Student: What surface does this binder cover on its target, the cell wall protein PhiA?

The target sequence is: MKFTTAAVVAAAAGLATALPADAKIKDGDVFTIQTIRSGSDLQYNTWKAVQNSLVINAGEQNAACGPEPHNYASFQLNNGTLYLYTANPPQQLFVDRSGMGQGVIQYTTGAQGMARNGERRTFAVNDDGNLVFRDQTGQEIGFQACKPSLDGGYSVWLDIVTNPAGADECLGFTARAIKEENPVKCLYTTNP

The starting minibinder, 88 residues long, is: MPEREERKLERKLDRFEERYEELKNRDYDNIQDLLREIERFMEKFERYVEEAEDFEERYGMDEELMNRIRRLYVLATRLQGRIRAAAQ

Tutor: It covers a patch of loops and a few strand residues, mainly with its third helix. Binder Val49, Glu53, Ile69, Arg70 and Tyr73 gather around the target's Met100, while the far end of that helix reaches the target's Thr190 and Pro192. All structures and binding effects here are computed, with nothing measured. Each round makes swaps in the working design, the best binder so far.

Student: Is binding impaired by valine 74 to alanine with arginine 82 to asparagine?

Tutor: Yes, it is predicted to be impaired. Val74 rests against target Val104, whereas the smaller alanine only grazes target Gln106. Asn82 keeps target Thr190 but trades Pro192 for a hydrogen bond to Asn52. Binder Tyr73 also loses its bond to target Asp96. Lost packing may be the cost, though either swap could be responsible.

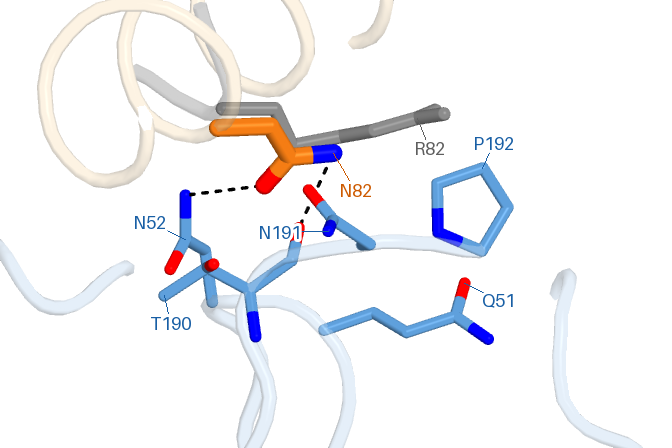
Arginine 82 to asparagine, with the old side chain gray, the new one orange, and target residues including Asn52, Thr190 and Pro192 blue. These views use one predicted model apiece and draw its polar contacts as dashes; the text counts only contacts that most of the models share.

Student: Is asparagine 67 to methionine with alanine 85 to valine likely to make the binder stickier?

Tutor: No, likely far less sticky. Asn67 lies against target Ala165 and Gly166, and Ala85 against target Thr190. The variant cannot be placed reliably on the target, so there are no new contacts to explain the drop.

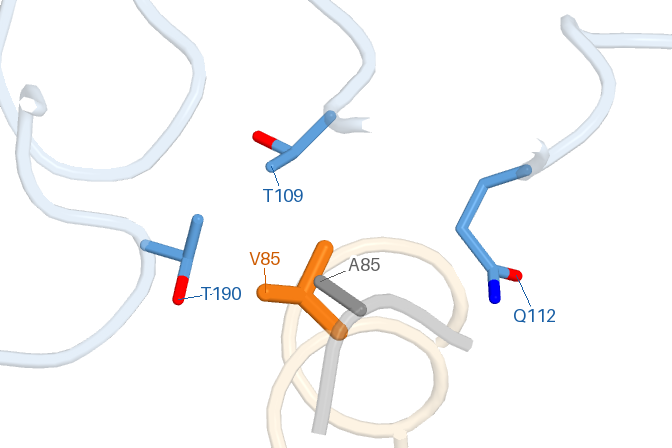
Alanine 85 to valine, beside target Thr109, Gln112 and Thr190.

Student: What happens when the binder carries glutamate 53 to tyrosine and tyrosine 73 to arginine?

Tutor: Binding probably deteriorates sharply. Tyr53 keeps target Met100 and adds Gly99. Arg73 forms a salt bridge with target Asp96 in place of tyrosine's hydrogen bond, but gives up the ring's contacts with Met100 and Gly101. Binder Val74 also leaves target Val104. A charge pair may be a poor substitute for that packing.

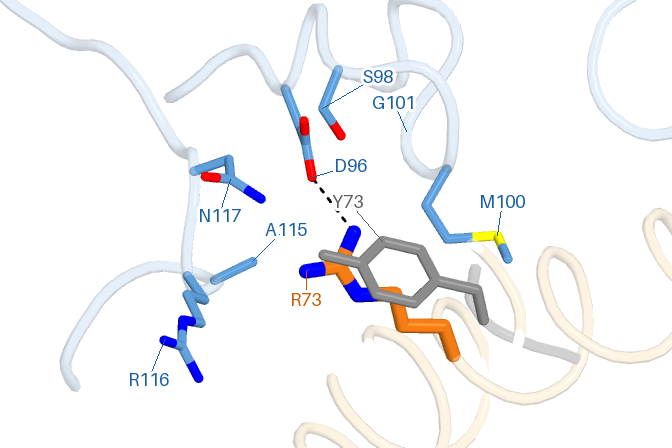
Tyrosine 73 to arginine, among target Asp96, Met100 and Gly101.

Student: Is binding enhanced by asparagine 67 to valine with arginine 70 to asparagine?

Tutor: No, it is predicted to be greatly diminished. Asn67 touches target Ala165 and Gly166, while Arg70 bonds to the target's Gly99 backbone and lies along Met100, Gln102 and Ala165. Asparagine may be too short for that span, but the variant has no dependable bound structure to check this against.

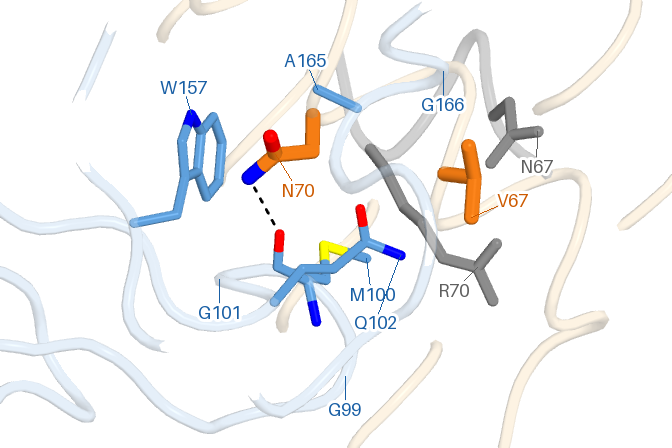
Arginine 70 to asparagine and asparagine 67 to valine, near target Gly99, Met100, Gln102 and Ala165.

Student: What happens to binding with valine 49 to leucine and arginine 78 to valine?

Tutor: It likely goes down. Leu49 touches target Met100 just as valine does, and position 78 moves from target Leu150 to Gln106. Binder Met66 and Tyr73 even gain packing, so the contacts give no clear reason.

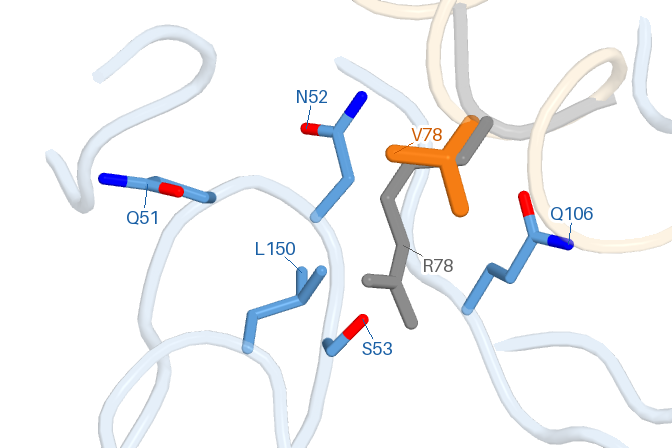
Arginine 78 to valine, with target Gln106 and Leu150.

Student: With glutamine 88 to alanine, does the binder hold more tightly or more loosely than the working design?

Tutor: More loosely, by prediction. Gln88, at the binder's tip, hydrogen-bonds to the backbone of target Thr109 and Ala111. Alanine has no side-chain amide and makes no lasting contact. Since this swap comes alone, it suggests those bonds help secure the tip.

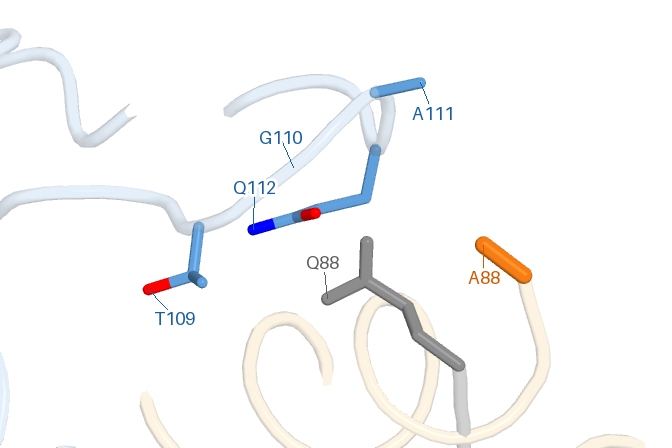
Glutamine 88 to alanine, beside target Thr109, Gly110, Ala111 and Gln112.

Student: Is binding impaired by arginine 71 to lysine with tyrosine 73 to alanine?

Tutor: Yes, severely, according to the prediction. Ala73 still touches target Met100 but loses Asp96 and Gly101. Lys71 only skims target Ala165, where arginine packs, and the whole binder shifts. Removing the ring plausibly removes an anchor, though the lysine may contribute.

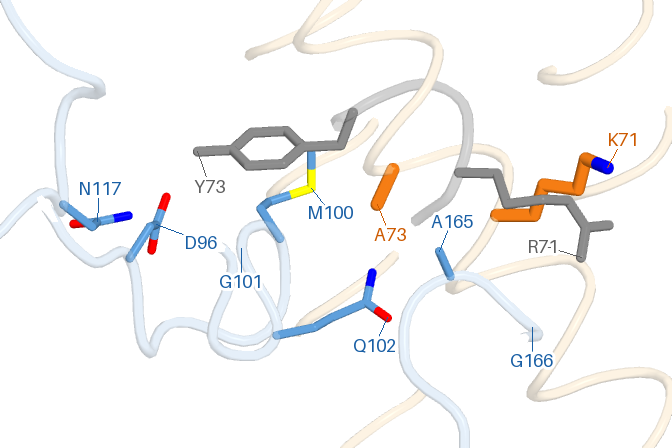
Tyrosine 73 to alanine and arginine 71 to lysine, near target Asp96, Met100 and Ala165.

Student: Is glutamate 46 to isoleucine with alanine 85 to isoleucine likely to make it stickier?

Tutor: No, likely less sticky. Position 46 stays against target Arg116, and Ile85 adds target Thr109 to its Thr190 contact. However, binder Gln88 loses its bond to Thr109, and binder Arg84 its packing against target Gln112. Bulk at 85 may crowd its neighbours.

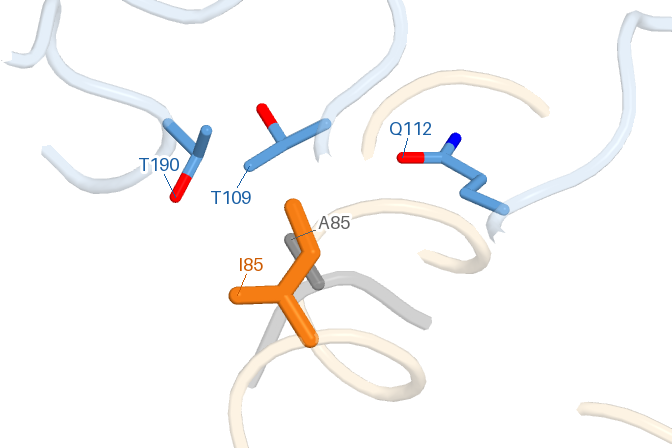
Alanine 85 to isoleucine, with target Thr109, Gln112 and Thr190.

Student: What happens when the binder carries glutamate 50 to aspartate?

Tutor: Binding probably improves, and Asp50 joins the working design. Both acids form a salt bridge with target Arg116, but aspartate is one carbon shorter. The backbone of binder Arg78 also gains a hydrogen bond to target Gln106. Perhaps the shorter, less flexible side chain seats the binder better while preserving the charge pair.

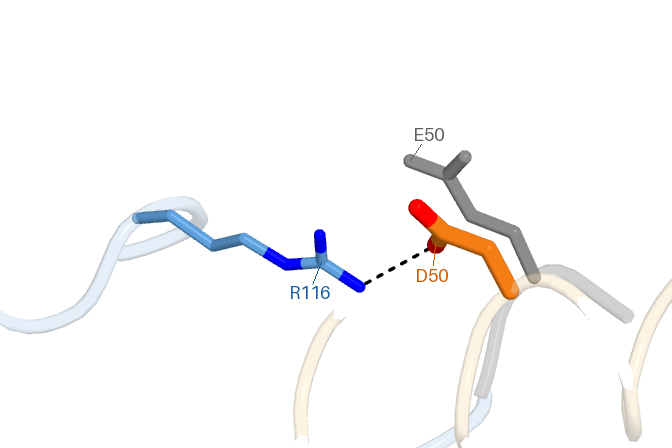
Glutamate 50 to aspartate, beside target Arg116.

Student: Is binding enhanced by valine 74 to alanine with arginine 84 to valine?

Tutor: No, it is expected to be diminished. Ala74 gives up target Val104, though its backbone bonds to Gln106. Val84 keeps target Gln112 but lacks arginine's bond to the Gly113 backbone. The bond from binder Tyr73 to target Asp96 disappears in both Ala74 variants, hinting that valine supports the neighbouring ring.

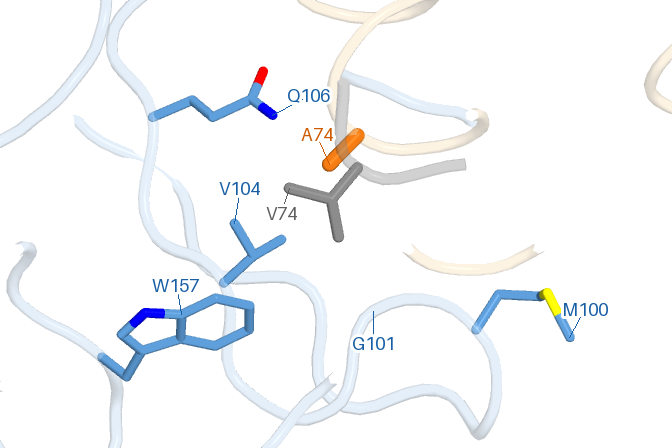
Valine 74 to alanine, near target Val104, Gln106 and Trp157.

Student: What happens to binding with arginine 70 to lysine and glutamine 88 to serine?

Tutor: It likely goes down a long way. Lys70 retains the charge and the contacts with target Met100 and Gln102, but loses Ala165 and the Gly99 bond. Ser88 merely brushes target Gln112, without glutamine's bonds to Thr109 and Ala111. New polar contacts from binder Arg78 and Arg82 apparently cannot replace these holds on the target's backbone.

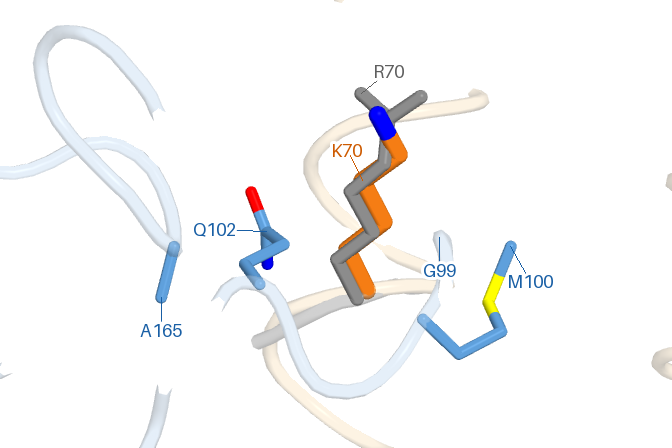
Arginine 70 to lysine, with target Gly99, Met100, Gln102 and Ala165.

Student: Does arginine 78 to leucine with arginine 84 to aspartate make binding tighter or looser?

Tutor: Neither; it is predicted to bind about as well, and the working design stays unchanged. Leu78 lies against target Asn52 and Gln106, dropping Leu150 and the bonds to Ser53 and Gln106. Asp84 keeps target Gln112 without the Gly113 bond. Neither arginine seems indispensable, at least in this pairing.

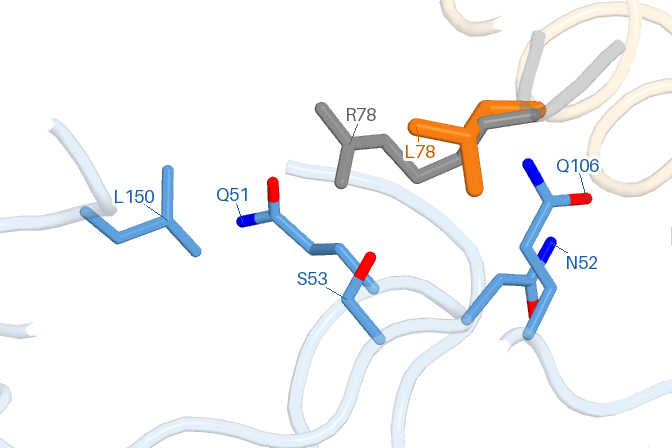
Arginine 78 to leucine, among target Asn52, Ser53, Gln106 and Leu150.

Student: Is binding impaired by arginine 82 to proline with arginine 84 to glutamate?

Tutor: Yes, modelled binding is impaired. Pro82 touches target Thr190, Asn191 and Pro192 but loses Asn52 and the bond to the Thr190 backbone. Glu84 loses target Gly113 and hardly reaches Gln112. Proline also lacks the backbone hydrogen that a helix relies on, which may add to the cost.

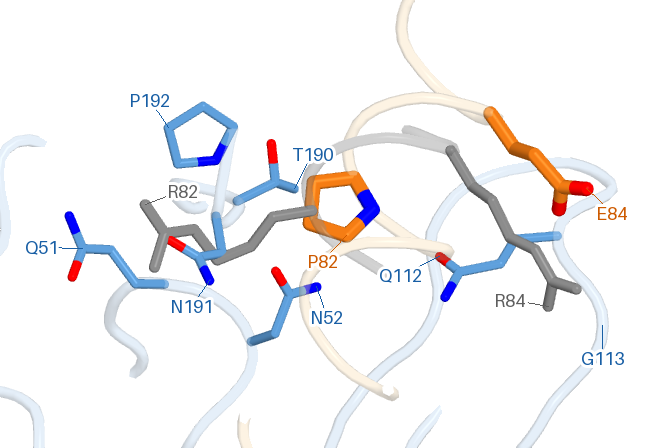
Arginine 82 to proline and arginine 84 to glutamate, near target Gln112, Thr190 and Pro192.

Student: Is arginine 84 to leucine with alanine 85 to leucine likely to make it stickier?

Tutor: No, likely less sticky. Leu84 retains target Gln112 but not the Gly113 bond, and Leu85 reaches target Thr109 as well as Thr190. Binder Arg78 loses its bond to target Ser53. This again fits a preference for a small residue at 85, without isolating it.

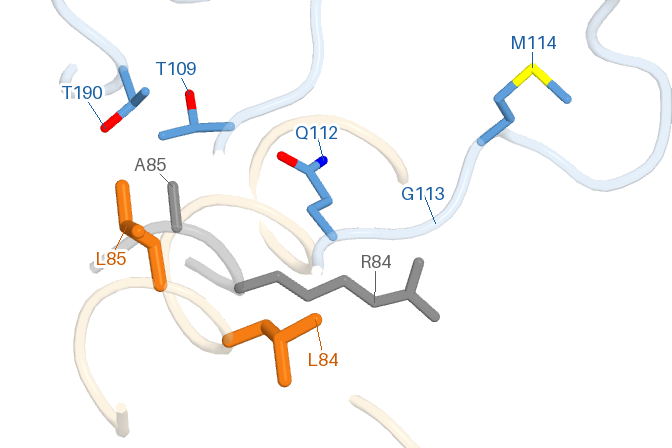
Alanine 85 to leucine and arginine 84 to leucine, beside target Thr109, Gln112, Gly113 and Thr190.

Student: What happens when the binder carries alanine 86 to leucine?

Tutor: Binding probably stays level, and the swap is not kept. Alanine only grazes target Asn191, and leucine finds no consistent partner, so the added bulk seems to have little to act on.

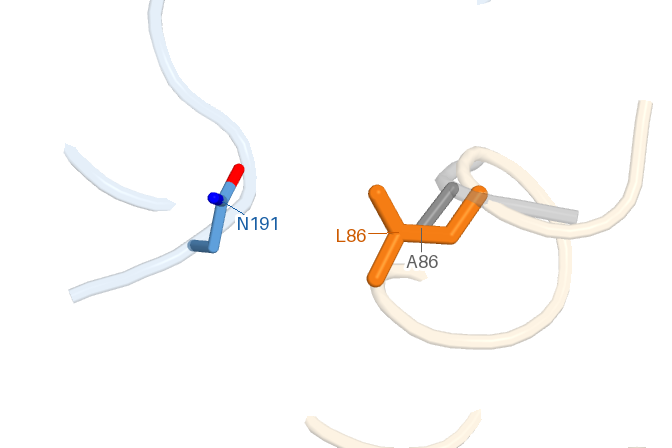
Alanine 86 to leucine, with target Asn191.

Student: Is binding enhanced by glutamate 46 to tyrosine with arginine 82 to leucine?

Tutor: Yes, it is predicted to be enhanced, and both swaps enter the working design. Tyr46 lies against target Arg116 as glutamate does, and aromatic rings can pair well with arginine's flat, charged end. Leu82 gives up the bond to the target's Thr190 backbone but adds Gln51 and Asn191 to its contacts with Asn52, Thr190 and Pro192. Binder Tyr73 also gains a bond to target Asn117. Better packing may explain the gain, but neither swap can be credited alone.

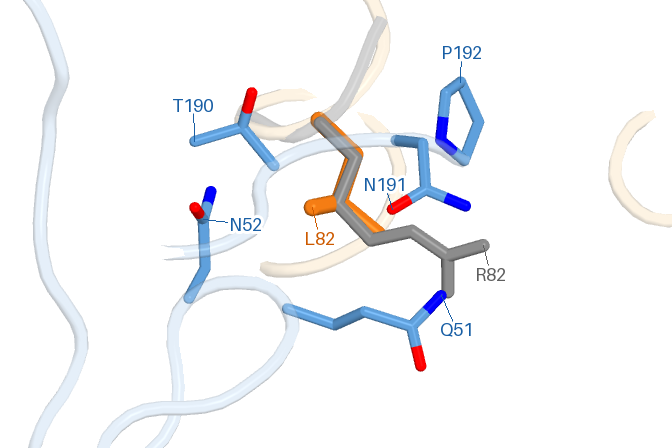
Arginine 82 to leucine, among target Gln51, Asn52, Thr190, Asn191 and Pro192.

Student: What happens to binding with glutamate 53 to methionine and threonine 77 to tyrosine?

Tutor: It likely falls steeply. Position 53 stays on target Met100. Tyr77 loses threonine's hydrogen bond to target Gln106, yet reaches Phe94 and Met114 and bonds to Gln112 and Gly113. Meanwhile, binder Tyr73 and Val74 lose packing against target Asp96 and Trp157, respectively. Despite its new contacts, the large ring may disturb the central fit.

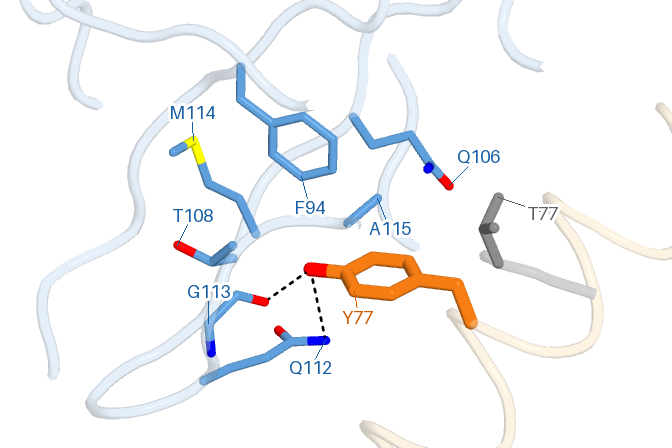
Threonine 77 to tyrosine, near target Phe94, Gln106, Gln112 and Met114.

Student: Does the arginine 78 to histidine variant bind more tightly or more loosely than the working design?

Tutor: More loosely, in the prediction. Arg78 now bonds to target Ser53 and the Gln51 backbone, whereas the shorter histidine bonds to target Asn52 and Gln112. Binder Tyr73 loses its hold on target Asp96 and Gly101. Since leucine at 78 is tolerated in an earlier pairing, this indirect loss may matter more than losing arginine itself.

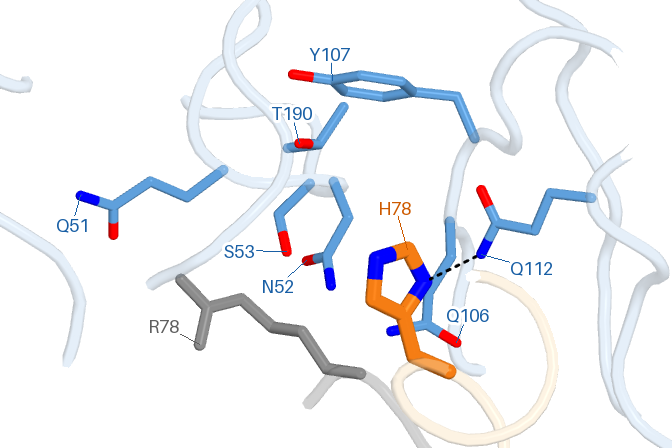
Arginine 78 to histidine, with target Gln51, Asn52, Ser53 and Gln112.

Student: Which design comes out best overall?

Tutor: The one carrying glutamate 46 to tyrosine, glutamate 50 to aspartate and arginine 82 to leucine. It is predicted to bind far better than the starting design, with a confidently modelled interface.

Its sequence is: MPEREERKLERKLDRFEERYEELKNRDYDNIQDLLREIERFMEKFYRYVDEAEDFEERYGMDEELMNRIRRLYVLATRLQGLIRAAAQ

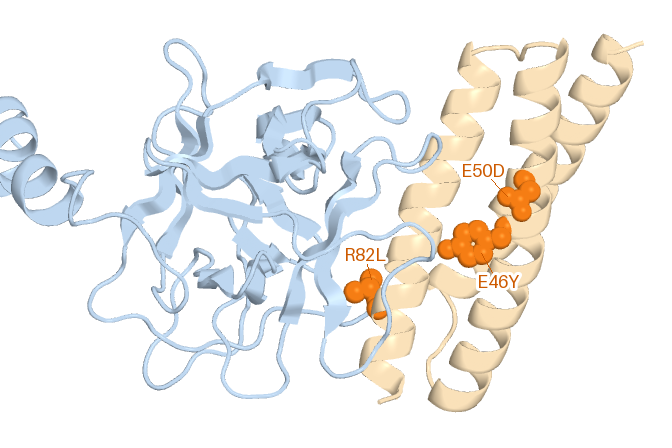
The whole final complex, with the target pale blue, the binder pale orange, and side chains that differ from the start as orange spheres.

Student: So what does this target want from a binder?

Tutor: The predictions favor enclosing target Met100 with binder Val49, Glu53, Met66, Ile69, Arg70 and Tyr73. Tyrosine at 73 offers both a ring for packing and a hydroxyl for target Asp96 and Asn117, while arginine at 70 reaches the target's Gly99 backbone. Nearby, they favor valine at 74 against target Val104 and Trp157, and a small polar threonine at 77 for target Gln106.

Around that centre, they favor a short acid at 50 for target Arg116, tyrosine at 46 together with leucine at 82, and glutamine at 88 to bond with the target's backbone. Binder position 86 appears tolerant.

They disfavor alanine at 88 and histidine at 78, each tried alone. From paired swaps, and so with less certainty, they also argue against replacing binder Asn67, Arg70 or Tyr73, shrinking Val74, enlarging Thr77 or Ala85, and putting proline at 82.